# Editing a minibinder against a Peribacillus methyl-accepting transducer domain

A single cysteine, the only one in the target's sequence, sat among the helical residues of the binding site. The target was a methyl-accepting transducer domain-containing protein from Peribacillus, possibly just one domain of it, and the binder was a 69-residue, three-helix minibinder. All structures were computed, and every verdict on binding came from a prediction of the interface, not a measurement.

Target sequence: MEATFHIYNGHCFRVTNAISKISEQTNLLSLNASIKAARAGESGKGFAVVANEVRSLADGSKEATKIIQAIIQSILSDTEELLKTTNETNQISKDQKNAVSTVSEAMKELEDSVGKYPIRFRSKLLLPMNLFNIHSSLHS

Starting binder: FEELNEKYLKAFFAADSPEEMQKILDEYVELLTEYLKKEAGGSPFLEFLSENFVSQIKSAFEKGIKAVQ

Backbone model:
Amino acid sequence: MEATFHIYNGHCFRVTNAISKISEQTNLLSLNASIKAARAGESGKGFAVVANEVRSLADGSKEATKIIQAIIQSILSDTEELLKTTNETNQISKDQKNAVSTVSEAMKELEDSVGKYPIRFRSKLLLPMNLFNIHSSLHS
Amino acid sequence: FEELNEKYLKAFFAADSPEEMQKILDEYVELLTEYLKKEAGGSPFLEFLSENFVSQIKSAFEKGIKAVQ
């Protein structure tokens, strides 16, 4: 998962950088063509139209690329936060297991202590009751 | 690819006719498509993004060719 995301993110930067560079070159060459057309007068009017249309696209594409790169950075930041939260959750789970183990040990000690008393306690109860032989009462 | 990109764009603006401009554009679109698909590394999202960008480039240049006519 993490390695796959890192590879995908590398491709994202390569594609968005390529689009940005192409847009920048298109903008510069369109500007140059527009300047040449203006100096050439009437014979260059068609190139000025082409240059203006292409420049508008190049500017829009450059702006879209900036937005995409910002979104990618936000996703990276969110991913780092998720990893941090996951690690903290794992630590809490380990602490819970330790707490459960501590409670289990305490309950076992309590059970062992109570175990010492059932025989002596039953003997104390049975001594008075041996005068009547109350079998069903003792076994309930 | 920056060098090839510049070469094609300069050739487009230097072309003498709308027919030559269209031929150069068709070759450019093919090159650009292949380049961006390679950079996308098989990601469907990046291929979609790349195809959309190439389509917009093609449309803008075709509008420019019509304006020259």

At the start, binder helix 1 lay along the target from K21 to A33, helix 2 reached from H11 to I22, and helix 3 spanned the target's C12 and a second stretch from G46 to I68. Every edit below was made in the binder and compared with the reference, the best design up to that point.

## Round 1: L49M

L49M left predicted affinity about level. In helix 3, methionine rested against target I68 just as leucine had, suggesting that either hydrophobic side chain could serve there. The starting design remained the reference.

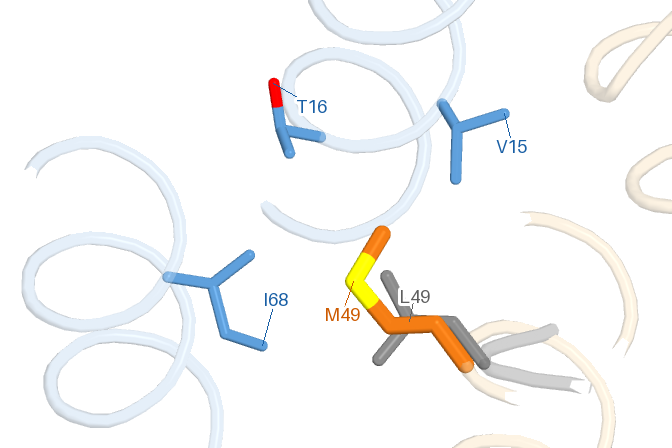
L49M beside target V15, T16 and I68, with the old side chain gray, the new one orange and the target's residues blue. Only one of the repeated predictions is pictured each time, with dashes for its possible hydrogen bonds; the text counts only contacts that most of the models share.

## Round 2: F1Y

F1Y was expected to hurt and was set aside. The binder's first residue still met target I22, but binder F13 lost contact with target L29. The added hydroxyl may have suited the nonpolar isoleucine poorly, though the contacts did not establish this.

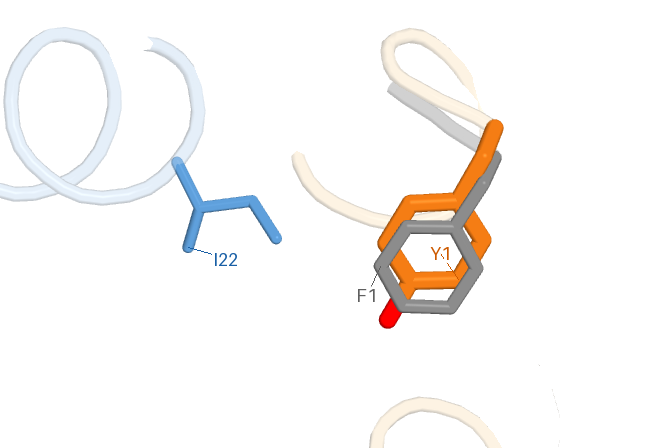
F1Y next to target I22.

## Round 3: L46T

With L46T, predicted affinity hardly moved, and leucine stayed. The smaller threonine in helix 3 kept target H11 and C12 but no longer reached V15. Binder E39 picked up target V15 and binder F45 met target C12, which may have compensated. Farther away, binder F13 and F61 lost target L29 and T26, respectively.

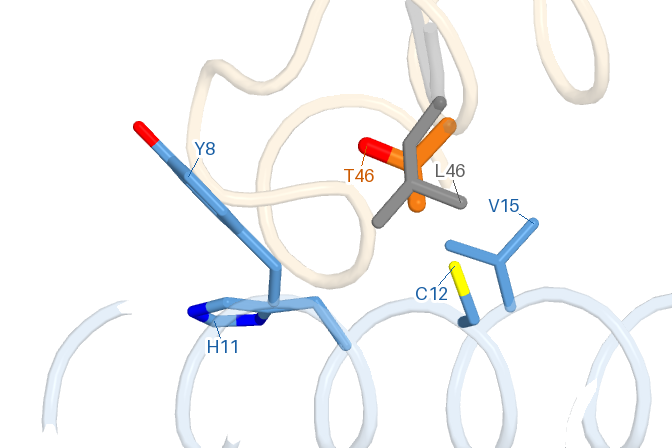
L46T among target Y8, H11, C12 and V15.

## Round 4: E6D/Y35H/L36F/Q56H

Predicted affinity fell with E6D/Y35H/L36F/Q56H. In helix 2, F36 spread beyond target I19 to V15, A18 and I22, while H35 gave up the tyrosine's contact with target I22 and only grazed A18. The shorter binder D6 loosened from target L29, and binder H56 kept target L57. The phenylalanine's wider reach was not enough to carry the set, which was dropped.

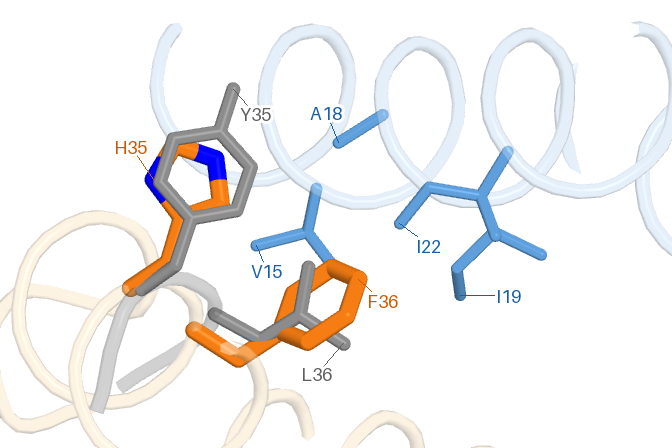
L36F and Y35H with target V15, A18, I19 and I22.

## Round 5: E6M/K10T/A60M/A67L

E6M/K10T/A60M/A67L sent predicted affinity down sharply. Binder M6 added target Q25, M60 settled against target E53 and L57, and L67 traded target V49 for V50. However, T10 scarcely reached target L29, and binder F13, S43 and I57 lost target V50, Y8 and L57, respectively. The bulkier side chains may have displaced existing contacts, and none was kept.

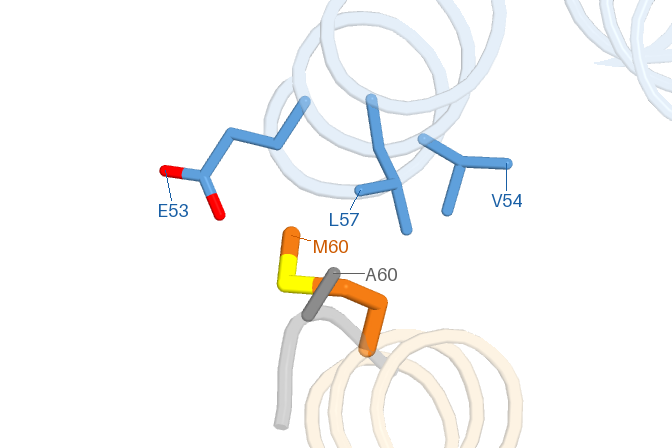
A60M near target E53, V54 and L57.

## Round 6: F13L/L32R/S43M/S50E

F13L/L32R/S43M/S50E was expected to hurt badly and was discarded. The variant could not be placed reliably on the target, so only the old contacts offered clues. Binder F13 had covered target L29, S30, A33 and V50, and binder S43 had met target Y8. Binder L32 and S50 had lain by target I22 and V15, nonpolar surroundings that plausibly disfavored the new charges.

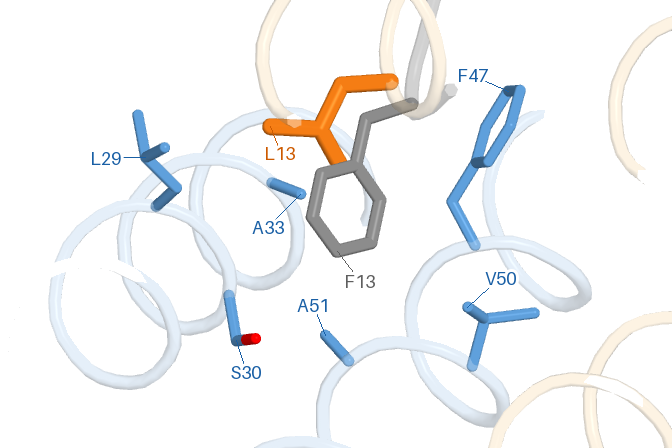
F13L, with the variant laid onto the earlier design's pose, beside target L29, S30, A33, F47, V50 and A51.

## Round 7: G64L

Predicted affinity rose with G64L. Glycine in helix 3 had only brushed target V50, whereas leucine nestled against F47, V50, A51 and V54. It probably filled a hydrophobic space that glycine, lacking a side chain, had left open. Binder V68 also gained target F47, and binder L9 shifted from target T26 to Q25. Although binder E6 loosened from target L29 and binder F13 lost target V50, this design became the reference.

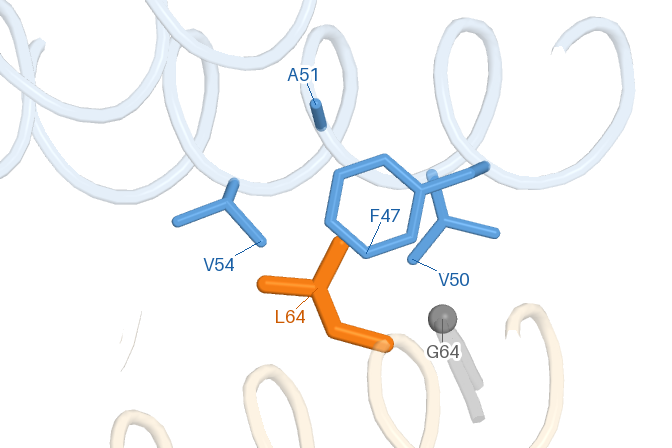
G64L among target F47, V50, A51 and V54.

## Round 8: Y35Q

Y35Q caused a large fall in predicted affinity, so tyrosine stayed. In the reference, this helix 2 residue only skimmed target A18, and glutamine made no lasting target contact. So small a change did not explain the size of the loss. The ring may have helped support the binder's own helices.

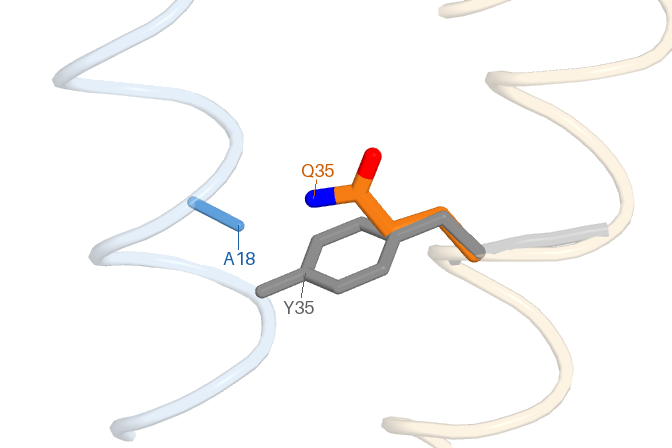
Y35Q near target A18.

## Round 9: L9V/L32K/L46R/V68A

L9V/L32K/L46R/V68A lowered predicted affinity steeply and was dropped. No dependable bound arrangement emerged. The edits shortened binder L9 and V68, which had met target Q25 and L29 and target F47, respectively. They also put positive charges where leucines had covered target I22 and the H11, C12 and V15 patch. Either kind of change could have cost hydrophobic contact.

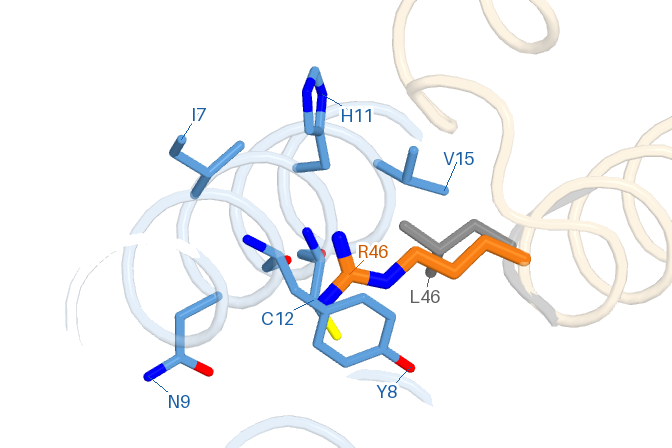
L46R, with the variant laid onto the earlier design's pose, near target I7, Y8, N9, H11, C12 and V15.

## Round 10: L4E/E6K/I24V/Y28W

L4E/E6K/I24V/Y28W was expected to hurt, and the reference stood. Binder positions 4 and 24 had no persistent target contact before or after. K6 stayed at the fringe of target Q25, and W28 leaned more firmly on target I22 than tyrosine had. These contacts did not account for the decline, which may have arisen within the binder.

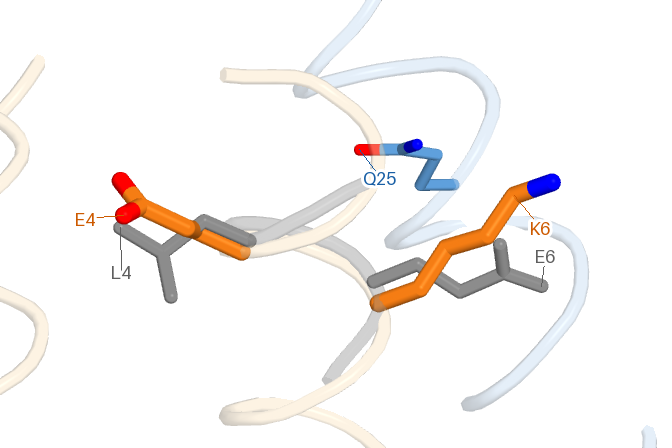
E6K and L4E, shown with target Q25.

## Round 11: K10H/F13W/L46Q/A67G

Predicted affinity dropped a long way with K10H/F13W/L46Q/A67G. Binder H10 kept target L29, W13 extended to target F47 and A51, and Q46 hydrogen-bonded to the target backbone at H11 and V15. Binder Y35 also moved closer to target A18. Against that, G67 lost target F47, while binder L9, L32 and L36 lost target Q25, I22 and I19, respectively. The new contacts apparently could not repay those losses, and the set was discarded.

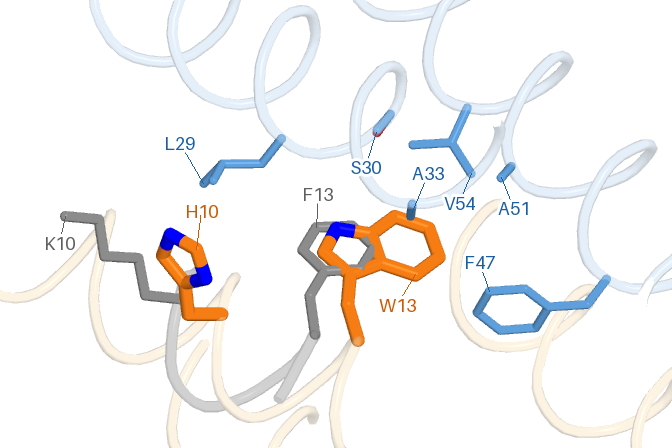
F13W and K10H with target L29, S30, A33, F47, A51 and V54.

## Round 12: N5Q

N5Q was expected to hurt greatly, so asparagine was retained. In helix 1, glutamine preserved the hydrogen bond to target Q25 and even added contact with I22, leaving no obvious explanation. Its extra methylene may have made the bond's geometry less favorable.

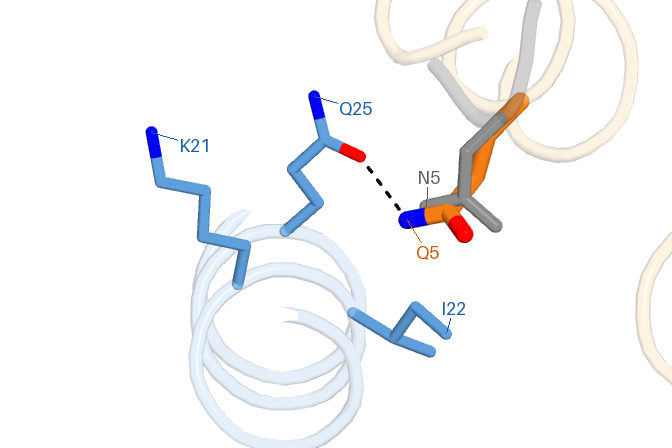
N5Q beside target K21, I22 and Q25.

## Round 13: E6K/Y28W/F48A/V68R

E6K/Y28W/F48A/V68R was expected to help and became the reference. Binder R68 lay against target F47 as valine had, and binder N5 added close contact to its hydrogen bond with target Q25. K6 only grazed target Q25, W28 lightly met target I22 and T26, and position 48 remained off the interface.

Arginine can lay its long chain or charged tip against an aromatic ring, which might have contributed. E6K and Y28W had also appeared in round 10 with the opposite outcome, so the accompanying edits seemed to matter, but none was tested alone.

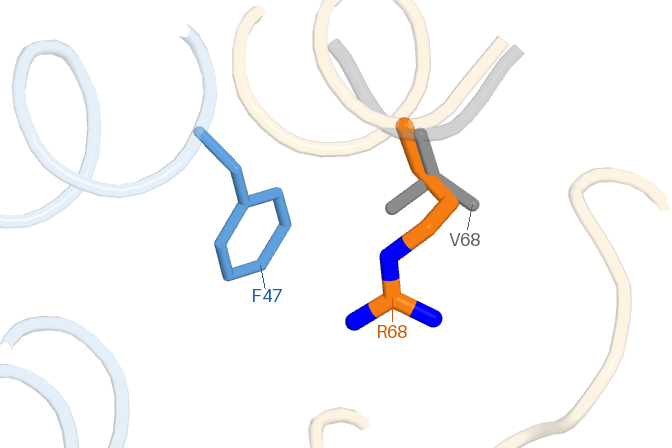
V68R against target F47.

## Round 14: N5I/K10D/F13W/E39R

With N5I/K10D/F13W/E39R, predicted affinity plunged, and the set was abandoned. The model offered no trustworthy placement. Isoleucine could not make the side-chain hydrogen bond to target Q25, and E39R replaced the salt-bridge partner of target R14 with a like charge. Both were plausible causes, as were the changes at binder positions 10 and 13, which had covered target L29.

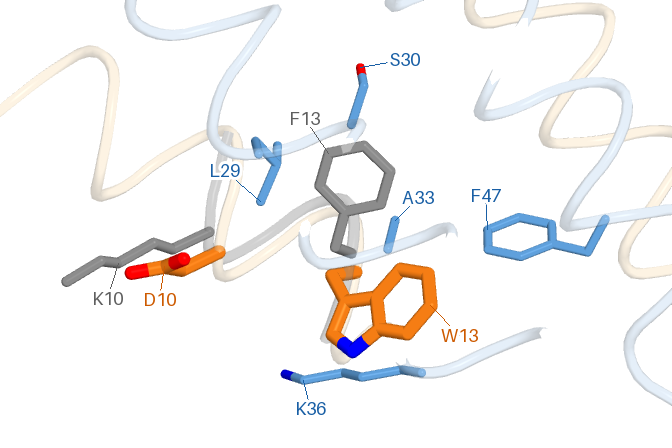
F13W and K10D with target L29, S30, A33, K36 and F47.

## Round 15: L49M/Q56V/I57M/L64V

L49M/Q56V/I57M/L64V, all in helix 3, reduced predicted affinity and was not kept. Binder V64 held target F47 and V50 but fell short of A51 and V54. M49 lost the leucine's firm contact with target I19 and I68, and binder A67 lost target F47. V56 kept target L57, while M57 reached target T26. Thinner hydrophobic coverage was a likely cause, though no single edit could be blamed.

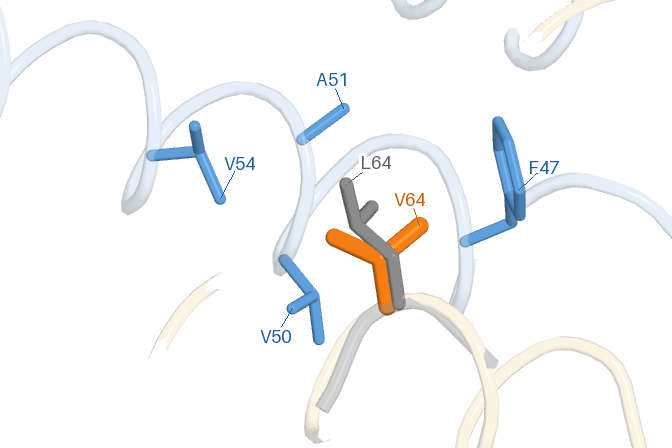
L64V among target F47, V50, A51 and V54.

## Round 16: F1R/L9F/A40Y/L46M

A steep fall in predicted affinity followed F1R/L9F/A40Y/L46M, and the reference was unchanged. The variant had no credible docked position. F1R removed a ring from target I22, L9F added bulk by target Q25 and L29, and A40Y and L46M both altered the fit around target H11 and V15. Crowding or the new charge may have been responsible.

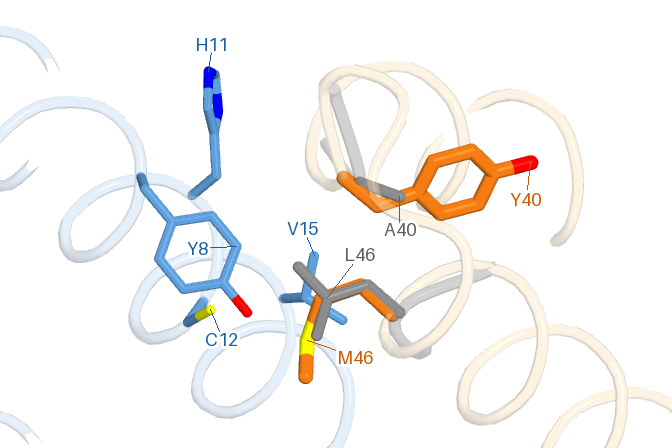
L46M and A40Y near target Y8, H11, C12 and V15.

## Round 17: L64A

L64A was expected to hurt, so leucine stayed. Like valine, alanine reached target F47 and V50 but missed A51 and V54. New contacts from binder L9 to target T26 and from binder W28 to target I22 did not make up the difference. This lone edit supported the inference that position 64 needed enough length to span the patch.

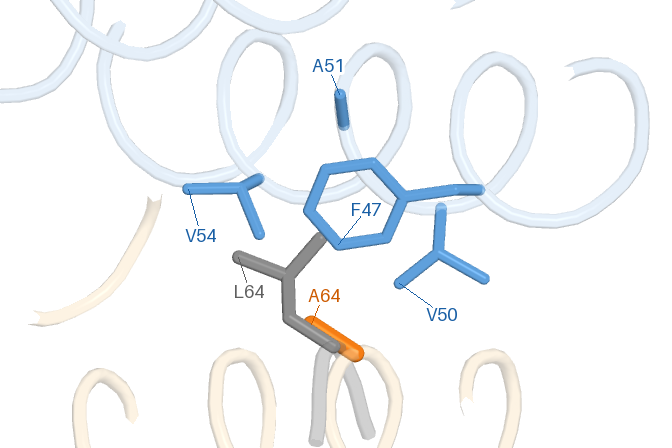
L64A facing target F47, V50, A51 and V54.

## Round 18: F1L/K10P/E39D/K63E

Predicted affinity declined with F1L/K10P/E39D/K63E, which was set aside. The shorter binder D39 kept the backbone hydrogen bond to target H11 but lost the salt bridge to R14. Binder E2 lost both its salt bridge to target K21 and its backbone hydrogen bond to Q25, and binder N5 loosened against that glutamine, perhaps because proline disturbed helix 1. P10 still met target L29, L1 added target A18, W28 gained target I22, and E63 stayed marginal. The lost polar links offered the likeliest explanation.

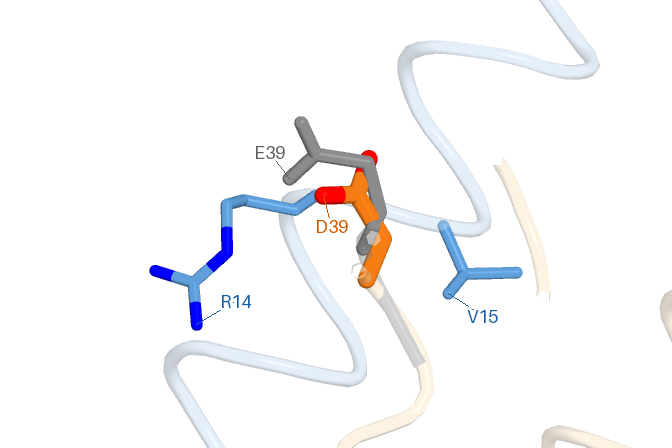
E39D beside target R14 and V15.

## Round 19: K6R

K6R made no appreciable difference to predicted affinity, and lysine was retained. Both positive side chains stayed at the edge of the interface near target Q25, with arginine also brushing L29.

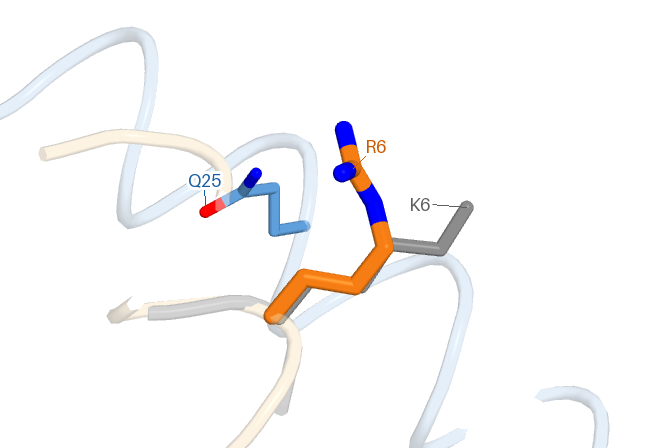
K6R near target Q25.

## The final design

The best design overall came from round 13 and carried E6K/Y28W/F48A/G64L/V68R. Its predicted affinity was far above that of the start, and its interface was modelled with confidence.

Final binder: FEELNKKYLKAFFAADSPEEMQKILDEWVELLTEYLKKEAGGSPFLEALSENFVSQIKSAFEKLIKARQ

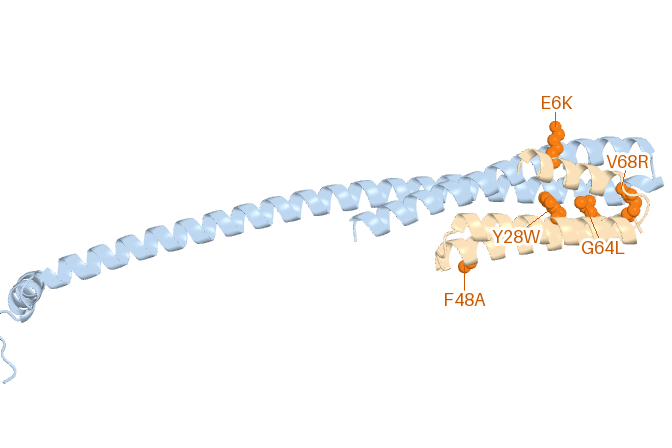
The whole final complex, with the target pale blue, the binder pale orange and the side chains that differ from the start as orange spheres.

## What the target wanted from a binder

The predictions favored broad hydrophobic coverage. The clearest preference was for leucine at binder position 64, spanning target F47, V50, A51 and V54, where glycine and alanine did less well. Binder F13, A67 and R68 also gathered around target F47. Binder F1, L32, L36, L49 and F53 covered target I19 and I22 between them, while binder L9 and F13 covered target L29. Binder L46 lay over target C12, where threonine was also tolerated.

The favored designs also kept precise polar partners: binder E2 for target K21, a short amide at binder N5 for target Q25, and the full length of binder E39 for target R14. Position 6 accepted lysine or arginine, and position 49 accepted methionine in the starting design.

The predictions argued against F1Y, N5Q, Y35Q and L64A individually. Less certainly, because those edits came in groups, they disfavored new charges facing the target's aliphatic patches, proline in helix 1, and added bulk that came at the expense of existing contacts.